Designing a minibinder against a Chloracidobacterium DinB-like protein

A phenylalanine in a histidine-rich loop marks one edge of the site on this target, a DinB-like domain-containing protein from Chloracidobacterium. The rest is mostly helical, with small and nonpolar side chains set among polar ones. All structures here are computed, and every effect on binding comes from calculation rather than experiment.

The target, possibly one domain of the full protein, is: MPILRSLTQEYKRLLTESHTCLNAIPEAALYWRPALPHHDFSNRSSGESFIALAGGIEYVINGILSNYWDHPAEWTMRETLSTPARLQQYLTDVISLTSKFEATLTDDDLPKVIYLPTPRQTTIGTLLVERLALAAQHYGQAMATWRAFLSTTHHTAPPPIPPESETGT

The starting binder, of 82 residues, is: DDDDDDDDDDEEEELEEAEEALADLEEELFEAYQSKLIEILEGADEEDEEEAANEISSIVTAGAEVTAEEFEELFEAAEELS

In silico complex, binder last:
Amino acid sequence: MPILRSLTQEYKRLLTESHTCLNAIPEAALYWRPALPHHDFSNRSSGESFIALAGGIEYVINGILSNYWDHPAEWTMRETLSTPARLQQYLTDVISLTSKFEATLTDDDLPKVIYLPTPRQTTIGTLLVERLALAAQHYGQAMATWRAFLSTTHHTAPPPIPPESETGT
Amino acid sequence: DDDDDDDDDDEEEELEEAEEALADLEEELFEAYQSKLIEILEGADEEDEEEAANEISSIVTAGAEVTAEEFEELFEAAEELS
């Protein structure tokens, strides 16, 4: 399997599992934030973590394909994506975008140099790996926040994170 | 010695440790993914690309699971402070 396709398959896997998780997350929990003391960490609800996951993938794909580096603010997207169903539709749209991206590039593109407006010079391959690492982290944060909500409301805990769990797979 | 008098200090240390572990994890995950990508790129033409892809998938899964565990520890430490 080409390396590019392996990376984009992992993007789509995280997006698809986020979509599936939202079937179980009620609207009241979507933007609930855990109570954290004032500190250095970003405090995100599950919905905001899923937005960061999908939005980061969209940002990088559009930047690579179009040299358009516009990262919409989470606050703007939170207001538009106010329900699980709306957020699921966004995830579906990013899955479609990822498939178009996958069909447009090949492994020969991975070592190509690209400029980010921050400014930063990197390669397409390095940027895709960075975003994949962040996407995995956003997914983990979303799951932890969802489980924290369930604990505060005394609901039954959800099963472990679906992609890879121990014997409880 | 009275462990109740130390609970607030221990809880602040636990919170700081959880925050530091989470920040370290972000860096470690990026380095692991980048190192694995380099290995795949250097060996992919001469090695089993499907096995390399499975290794990427395993790292992504483990990264998500470890991140969830670190946030859960952060939330537990924060709850003990409140």

The binder lays two helices across the site. Changes always refer to the binder, and each variant is compared with the parent sequence, meaning the best design so far.

I40T/F75L is worth a look, because it is predicted to impair binding. In the binder's first helix, Ile40 rests on target Ile3, a contact threonine does not hold. In the second, Phe75 spans target Pro34, Leu36, Ala144, Thr145 and Ala148, whereas leucine reaches only Pro34 and Leu36. Both changes remove nonpolar surface, so either could be responsible. The parent stays.

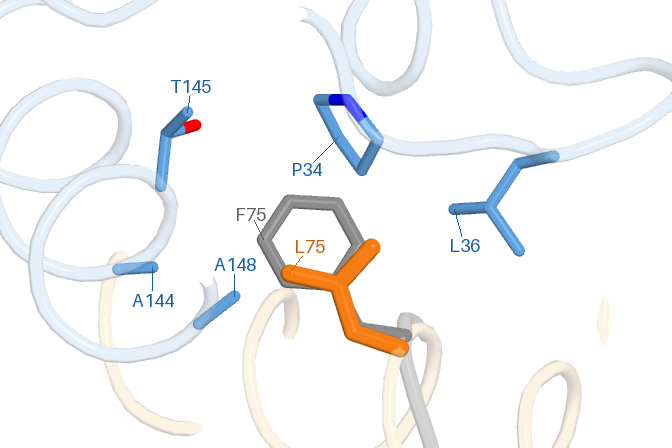
F75L beside target Pro34, Leu36, Ala144, Thr145 and Ala148, with the old side chain gray, the new one orange and target residues blue. In every panel, a dashed line is a polar contact in that particular model; the description keeps to bonds found in a majority of the models.

Once E72Q is made, the modelled interaction is about as strong as the parent's. Binder Glu72, in the second helix, lies against target Ala144 and forms a salt bridge with Arg147. Neutral glutamine gives up the bridge and only grazes Ala144, suggesting that this charge pair adds little. The change is not kept.

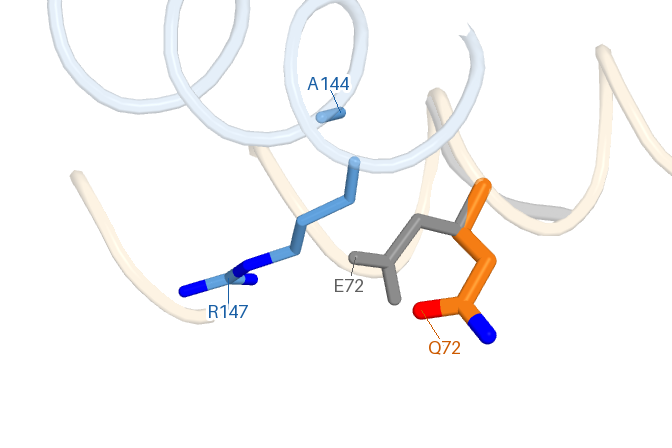
E72Q with target Ala144 and Arg147.

Incorporating L25A is not expected to alter affinity. Leu25, in the binder's first helix, only brushes target Gln137, so shortening it removes little from the interface. The parent keeps its leucine.

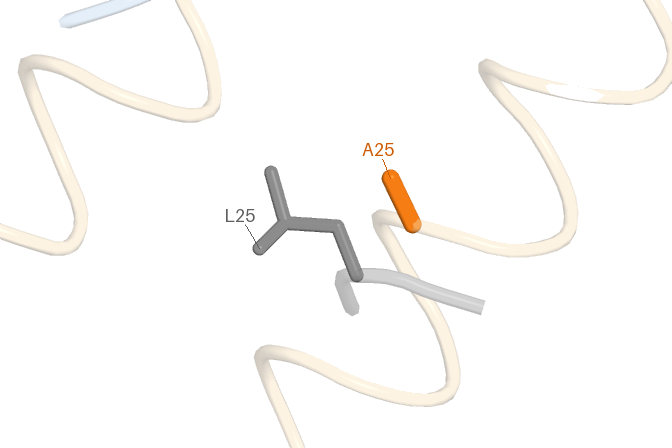
L25A, with no target residue near enough to be drawn.

Flagging E20D/E49K, which is probably indistinguishable from the parent in computed binding. Binder position 20 makes no lasting contact with either acid. Glu49, in the second helix, sits near the like charge of target Asp107, and lysine turns this into a salt bridge while also meeting Met1. The better charge match brings no evident gain, perhaps because water screens it, and neither change is kept.

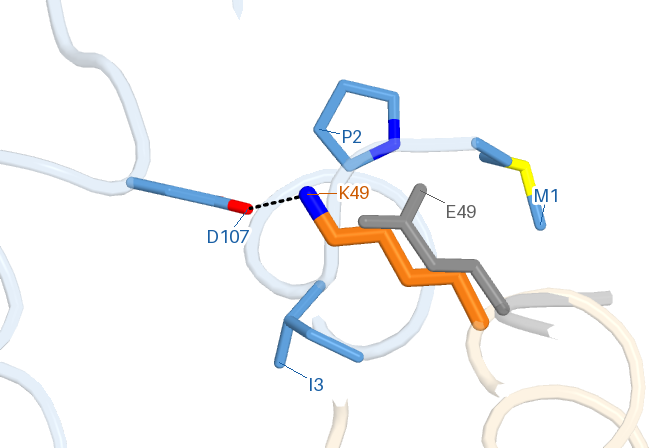
E49K with target Met1, Pro2, Ile3 and Asp107.

E65S/A68G leaves predicted binding about where it is. Both lie in the binder's second helix, where position 65 has no stable partner before or after. Ala68 fits against target Gly140, and glycine, lacking the methyl group, merely skims Gly140 and Ala144. Binder Thr67 also loses Gly140. The looser fit seems tolerated, but is not carried forward.

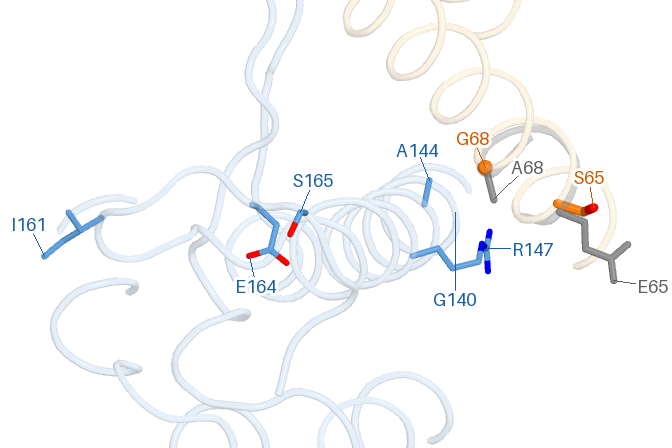
A68G and E65S with nearby target residues, including Gly140, Ala144 and Arg147.

With E19V in place, the computed interaction is preserved. Binder Glu19, in the first helix, leans on Phe41 in the target's loop, and valine does the same. A nonpolar side chain might seem a better partner for the ring, but shows no advantage, so the parent stands.

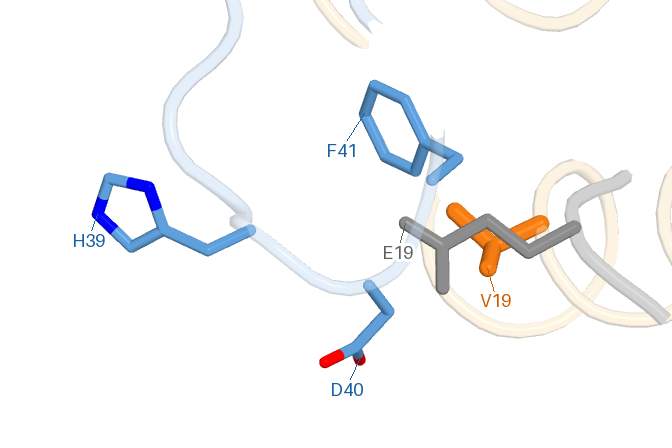
E19V with target His39, Asp40 and Phe41.

Incorporating A53G/L74E should not alter affinity, according to the prediction. In the binder's second helix, position 53 grazes target Ser6 as either alanine or glycine. Leu74 rests on target Leu36, and glutamate lets go of it, while binder Leu37 and Leu41 pick up target Ala133 and Val129. The Leu74 contact may be minor, or offset by these gains. Neither change is retained.

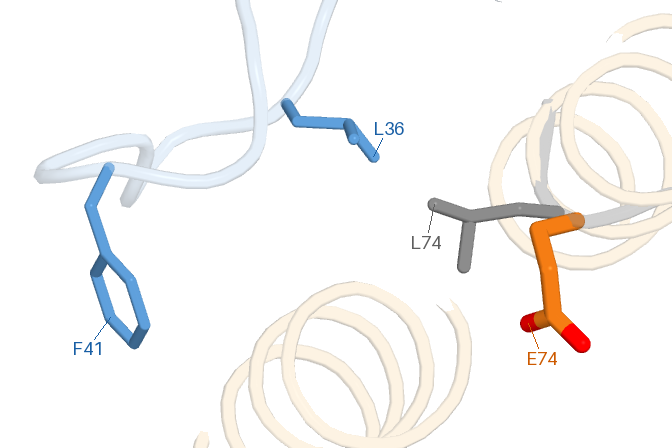
L74E with target Leu36 and Phe41.

L37A is probably on a par with the parent in modelled binding. Leu37, in the binder's first helix, covers target Gly125 and Val129, and alanine still reaches Val129. A small nonpolar group appears sufficient here, though with no gain the leucine stays.

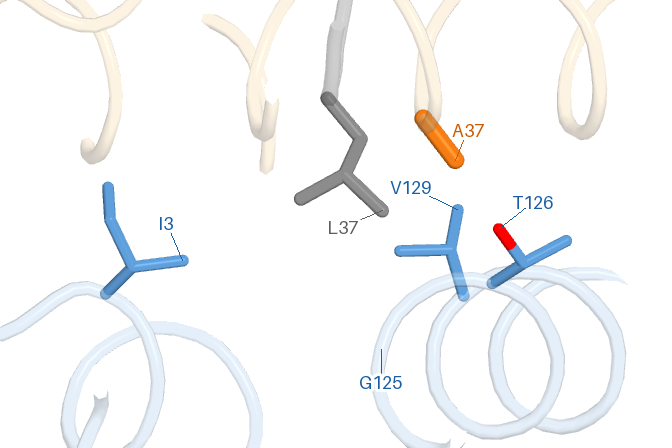
L37A with target Ile3, Gly125, Thr126 and Val129.

E19V/E49D does not move predicted binding. Binder Val19 now meets target His39 as well as Phe41. The shorter Asp49 no longer sits close to target Asp107 and just brushes Met1. As with lysine, easing the apparent repulsion yields no clear benefit, and the parent is unchanged.

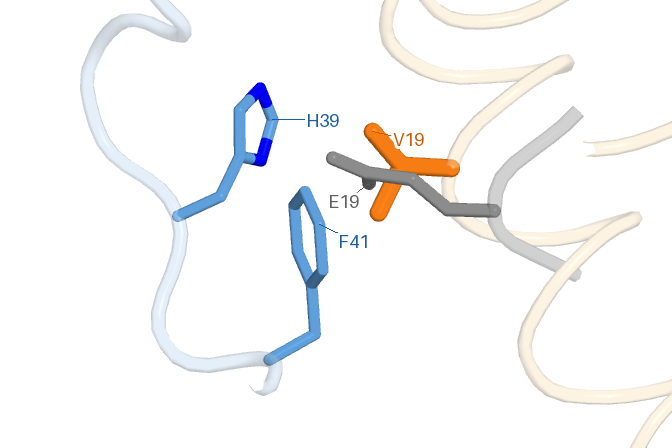
E19V with target His39 and Phe41.

Once E65Q is made, the modelled interaction remains much the same. Neither glutamate nor glutamine at this second-helix position holds on to the target, so the charge probably matters little. The change is dropped.

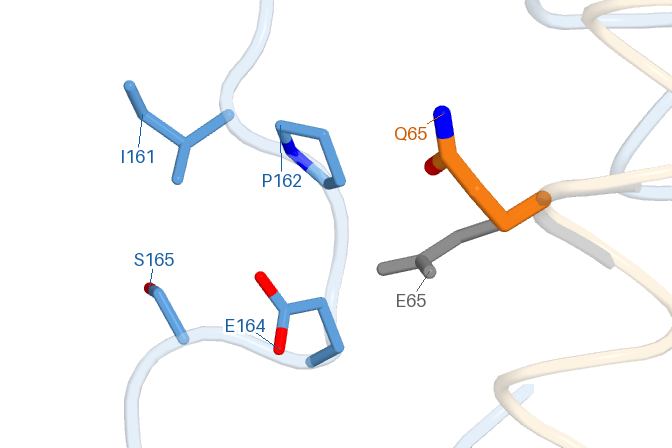
E65Q with target Ile161, Pro162, Glu164 and Ser165.

Incorporating L37N/L74F is predicted to reduce affinity sharply. Binder Asn37 leaves target Gly125 and Val129 for Ile3, and Phe74 fails to keep leucine's contact with target Leu36. Earlier variants tolerate alanine at 37 and the loss of that Leu36 contact, so missing contacts alone are an unlikely explanation. A polar amide on a nonpolar patch, or an awkwardly bulky ring, could be the cause. The parent stays.

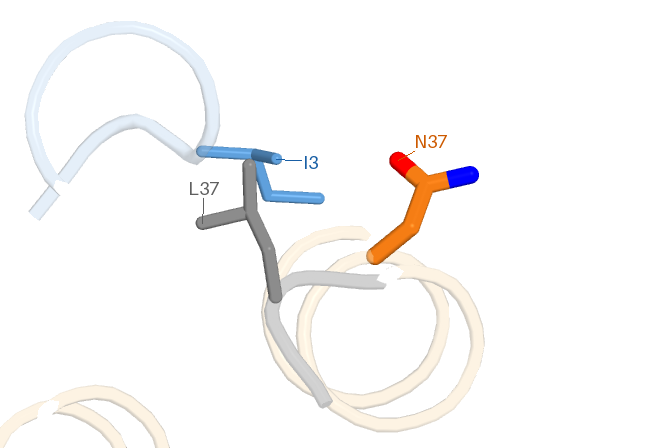
L37N with target Ile3, the old binder overlaid on the new pose.

Flagging L41Y, which is probably tighter than the parent by prediction. Leu41, in the binder's first helix, contacts target Leu110, whereas tyrosine spreads over Ile3, Gly125, Thr126 and Val129. A broad ring plausibly suits this patch, where the glycine leaves room to lie close. Binder Gln34 also gains a hydrogen bond to the backbone of target Glu130, and both Gln34 and Leu37 reach Ala133. Some contacts lapse, including those of binder Leu15 and Glu19 with the target's loop. This variant becomes the parent sequence.

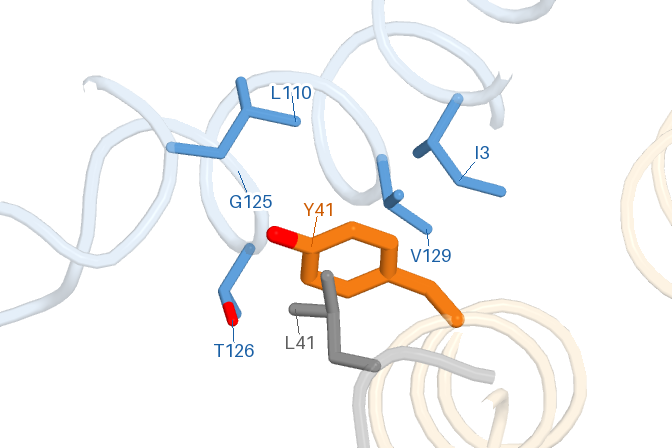
L41Y with target Ile3, Leu110, Gly125, Thr126 and Val129, the old binder overlaid on the new pose.

A23G/I38Q merits a look, because it improves predicted binding. Both are in the binder's first helix. Ala23 has no regular partner, and glycine comes just within reach of target Ser42. Ile38 lies against target Thr126 and Glu130, a polar surface that may suit glutamine better, since its amide hydrogen-bonds to Thr126. Binder Glu26 also gains a salt bridge with target Arg44, and Leu37 reaches Leu132, although Tyr33 loses Ala133. Neither change is tested alone, so the credit cannot be divided. Both join Tyr41 in the parent sequence.

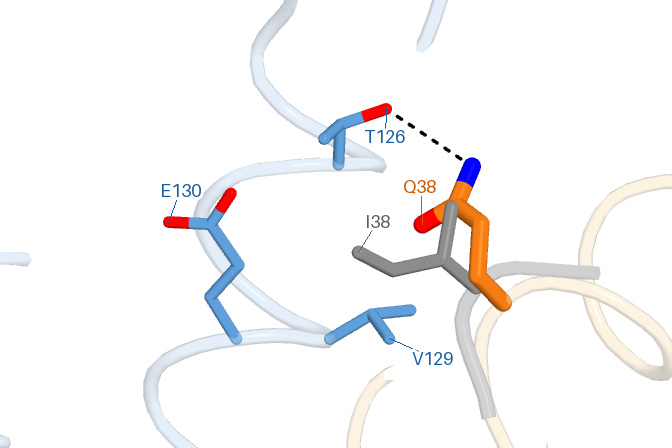
I38Q with target Thr126, Val129 and Glu130.

Once F30R is made, the computed interaction is undermined. Phe30, in the binder's first helix, sits on target Ala133 and Leu134. Arginine reaches the same residues, and contacts elsewhere are both gained and lost, so the contacts do not settle the cause. A flexible, charged side chain is presumably a poorer cover for this nonpolar spot. Phe30 is retained.

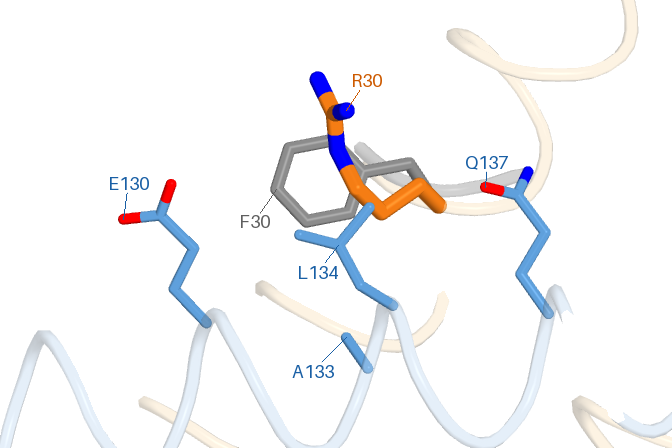
F30R with target Glu130, Ala133, Leu134 and Gln137.

Incorporating E49M/E72Y is expected to reduce affinity greatly. In the parent, binder Glu49 touches target Met1 and Glu72 pairs with Arg147. The variant cannot be placed reliably on the target, so its contacts offer no explanation. Each acid has been replaced before without a clear cost, which hints at trouble with the larger or less polar replacements rather than with lost charge. Both changes are discarded.

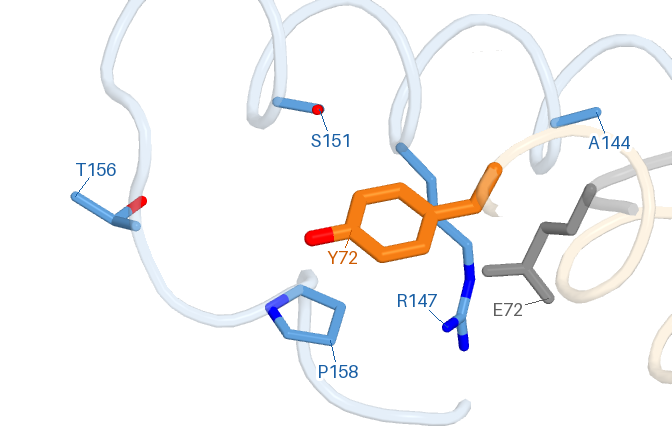
E72Y with nearby target residues, including Ala144 and Arg147.

E49D/F71L is probably far looser than the parent in the prediction. Binder Asp49 again only skims target Met1. Phe71, in the second helix, lies against target Gln141, and leucine touches both Gln141 and Ala144. The binder moves on the target, losing the bridge from its Glu26 to Arg44 and the contact of its Thr67 with Gln141. Since Asp49 is tolerated in an earlier variant, suspicion falls on Leu71. The parent stands.

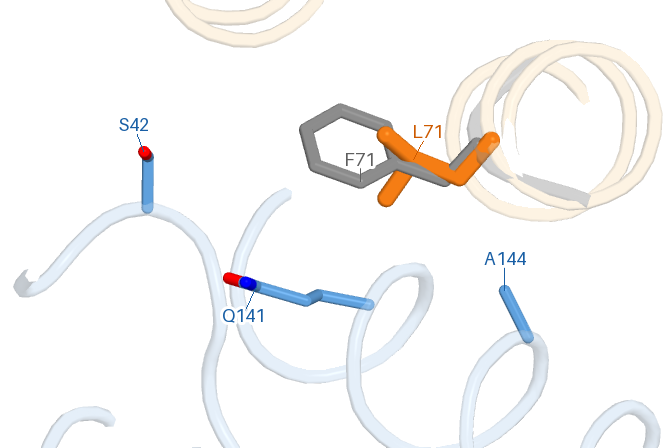
F71L, from the E49D/F71L variant, with target Ser42, Gln141 and Ala144.

F71L alone is worth a look, because it severely impairs predicted binding. Leucine again meets target Gln141 and Ala144, while binder Glu72 eases away from Arg147 and Phe75 loses Thr145. This change is thus enough to account for a large drop. The flat ring may fit against Gln141 and brace the surrounding helix in a way that branched leucine cannot. Phe71 stays.

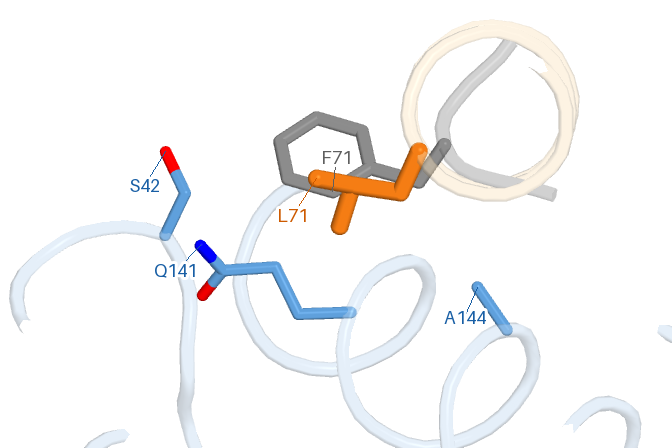
F71L alone, with target Ser42, Gln141 and Ala144.

Once E49I/A53L is made, the modelled interaction is much weaker. Binder position 49 trades target Met1 for Pro2, and Leu53 presses on Ser6, which alanine only grazes. The binder settles differently, with Glu26 losing its links to target Arg44 and Gln137, and Phe30 losing Ala133. Added bulk near the target's N-terminus may push it out of place, though the two changes cannot be separated. Neither is kept.

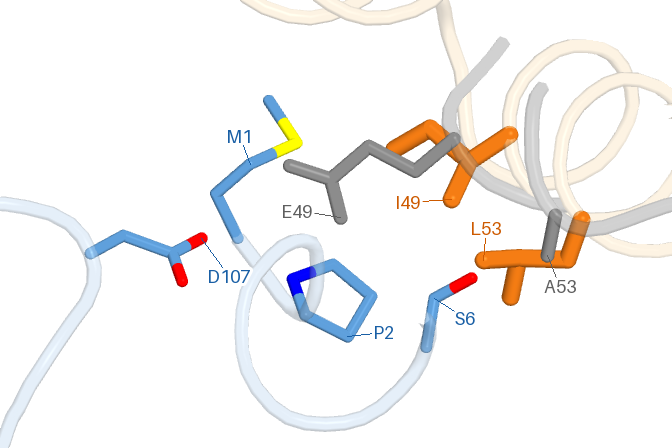
E49I and A53L with target Met1, Pro2, Ser6 and Asp107.

The best design overall carries A23G/I38Q/L41Y. It is predicted to bind far better than the start, with a confidently modelled interface.

Its sequence is: DDDDDDDDDDEEEELEEAEEALGDLEEELFEAYQSKLQEIYEGADEEDEEEAANEISSIVTAGAEVTAEEFEELFEAAEELS

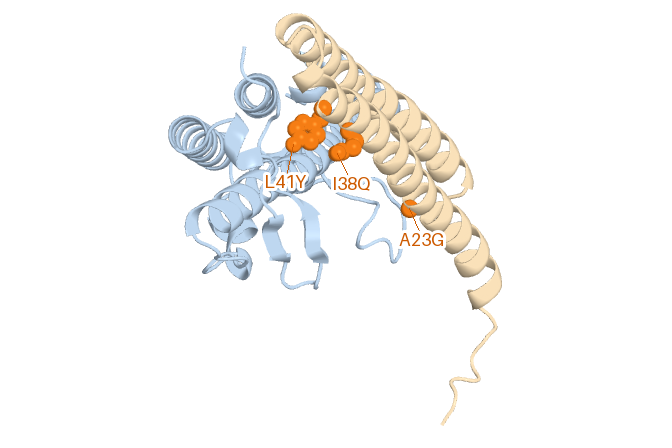
The final complex, with the target pale blue, the binder pale orange and side chains that differ from the start as orange spheres.

The predictions favor aromatic rings at key points on both binder helices. Tyr41 covers target Ile3, Leu110, Gly125 and Val129, Phe30 covers Ala133 and Leu134, and Phe71 lies against Gln141, each supported by a single-change variant. Binder Phe75, over target Pro34, Ala144, Thr145 and Ala148, also looks worth keeping, as does a nonpolar residue at 37, although the evidence against leucine at 75 and asparagine at 37 comes from paired changes.

Around these, the favored design uses polar side chains. Binder Gln38, introduced along with Gly23, bonds to target Thr126, and Glu26 engages Arg44, Gln137 and Gln141. Binder Ser57 and Thr61 bond to target Glu10 and Arg13, with Val60 against Leu14 and Leu132, though no variant tests these positions.

The predictions offer little reward for tuning charge at binder positions 19, 49, 65 or 72. They argue against arginine at 30 and leucine at 71 and, less certainly, against large hydrophobic side chains at 49, 53 and 72 or a ring at 74.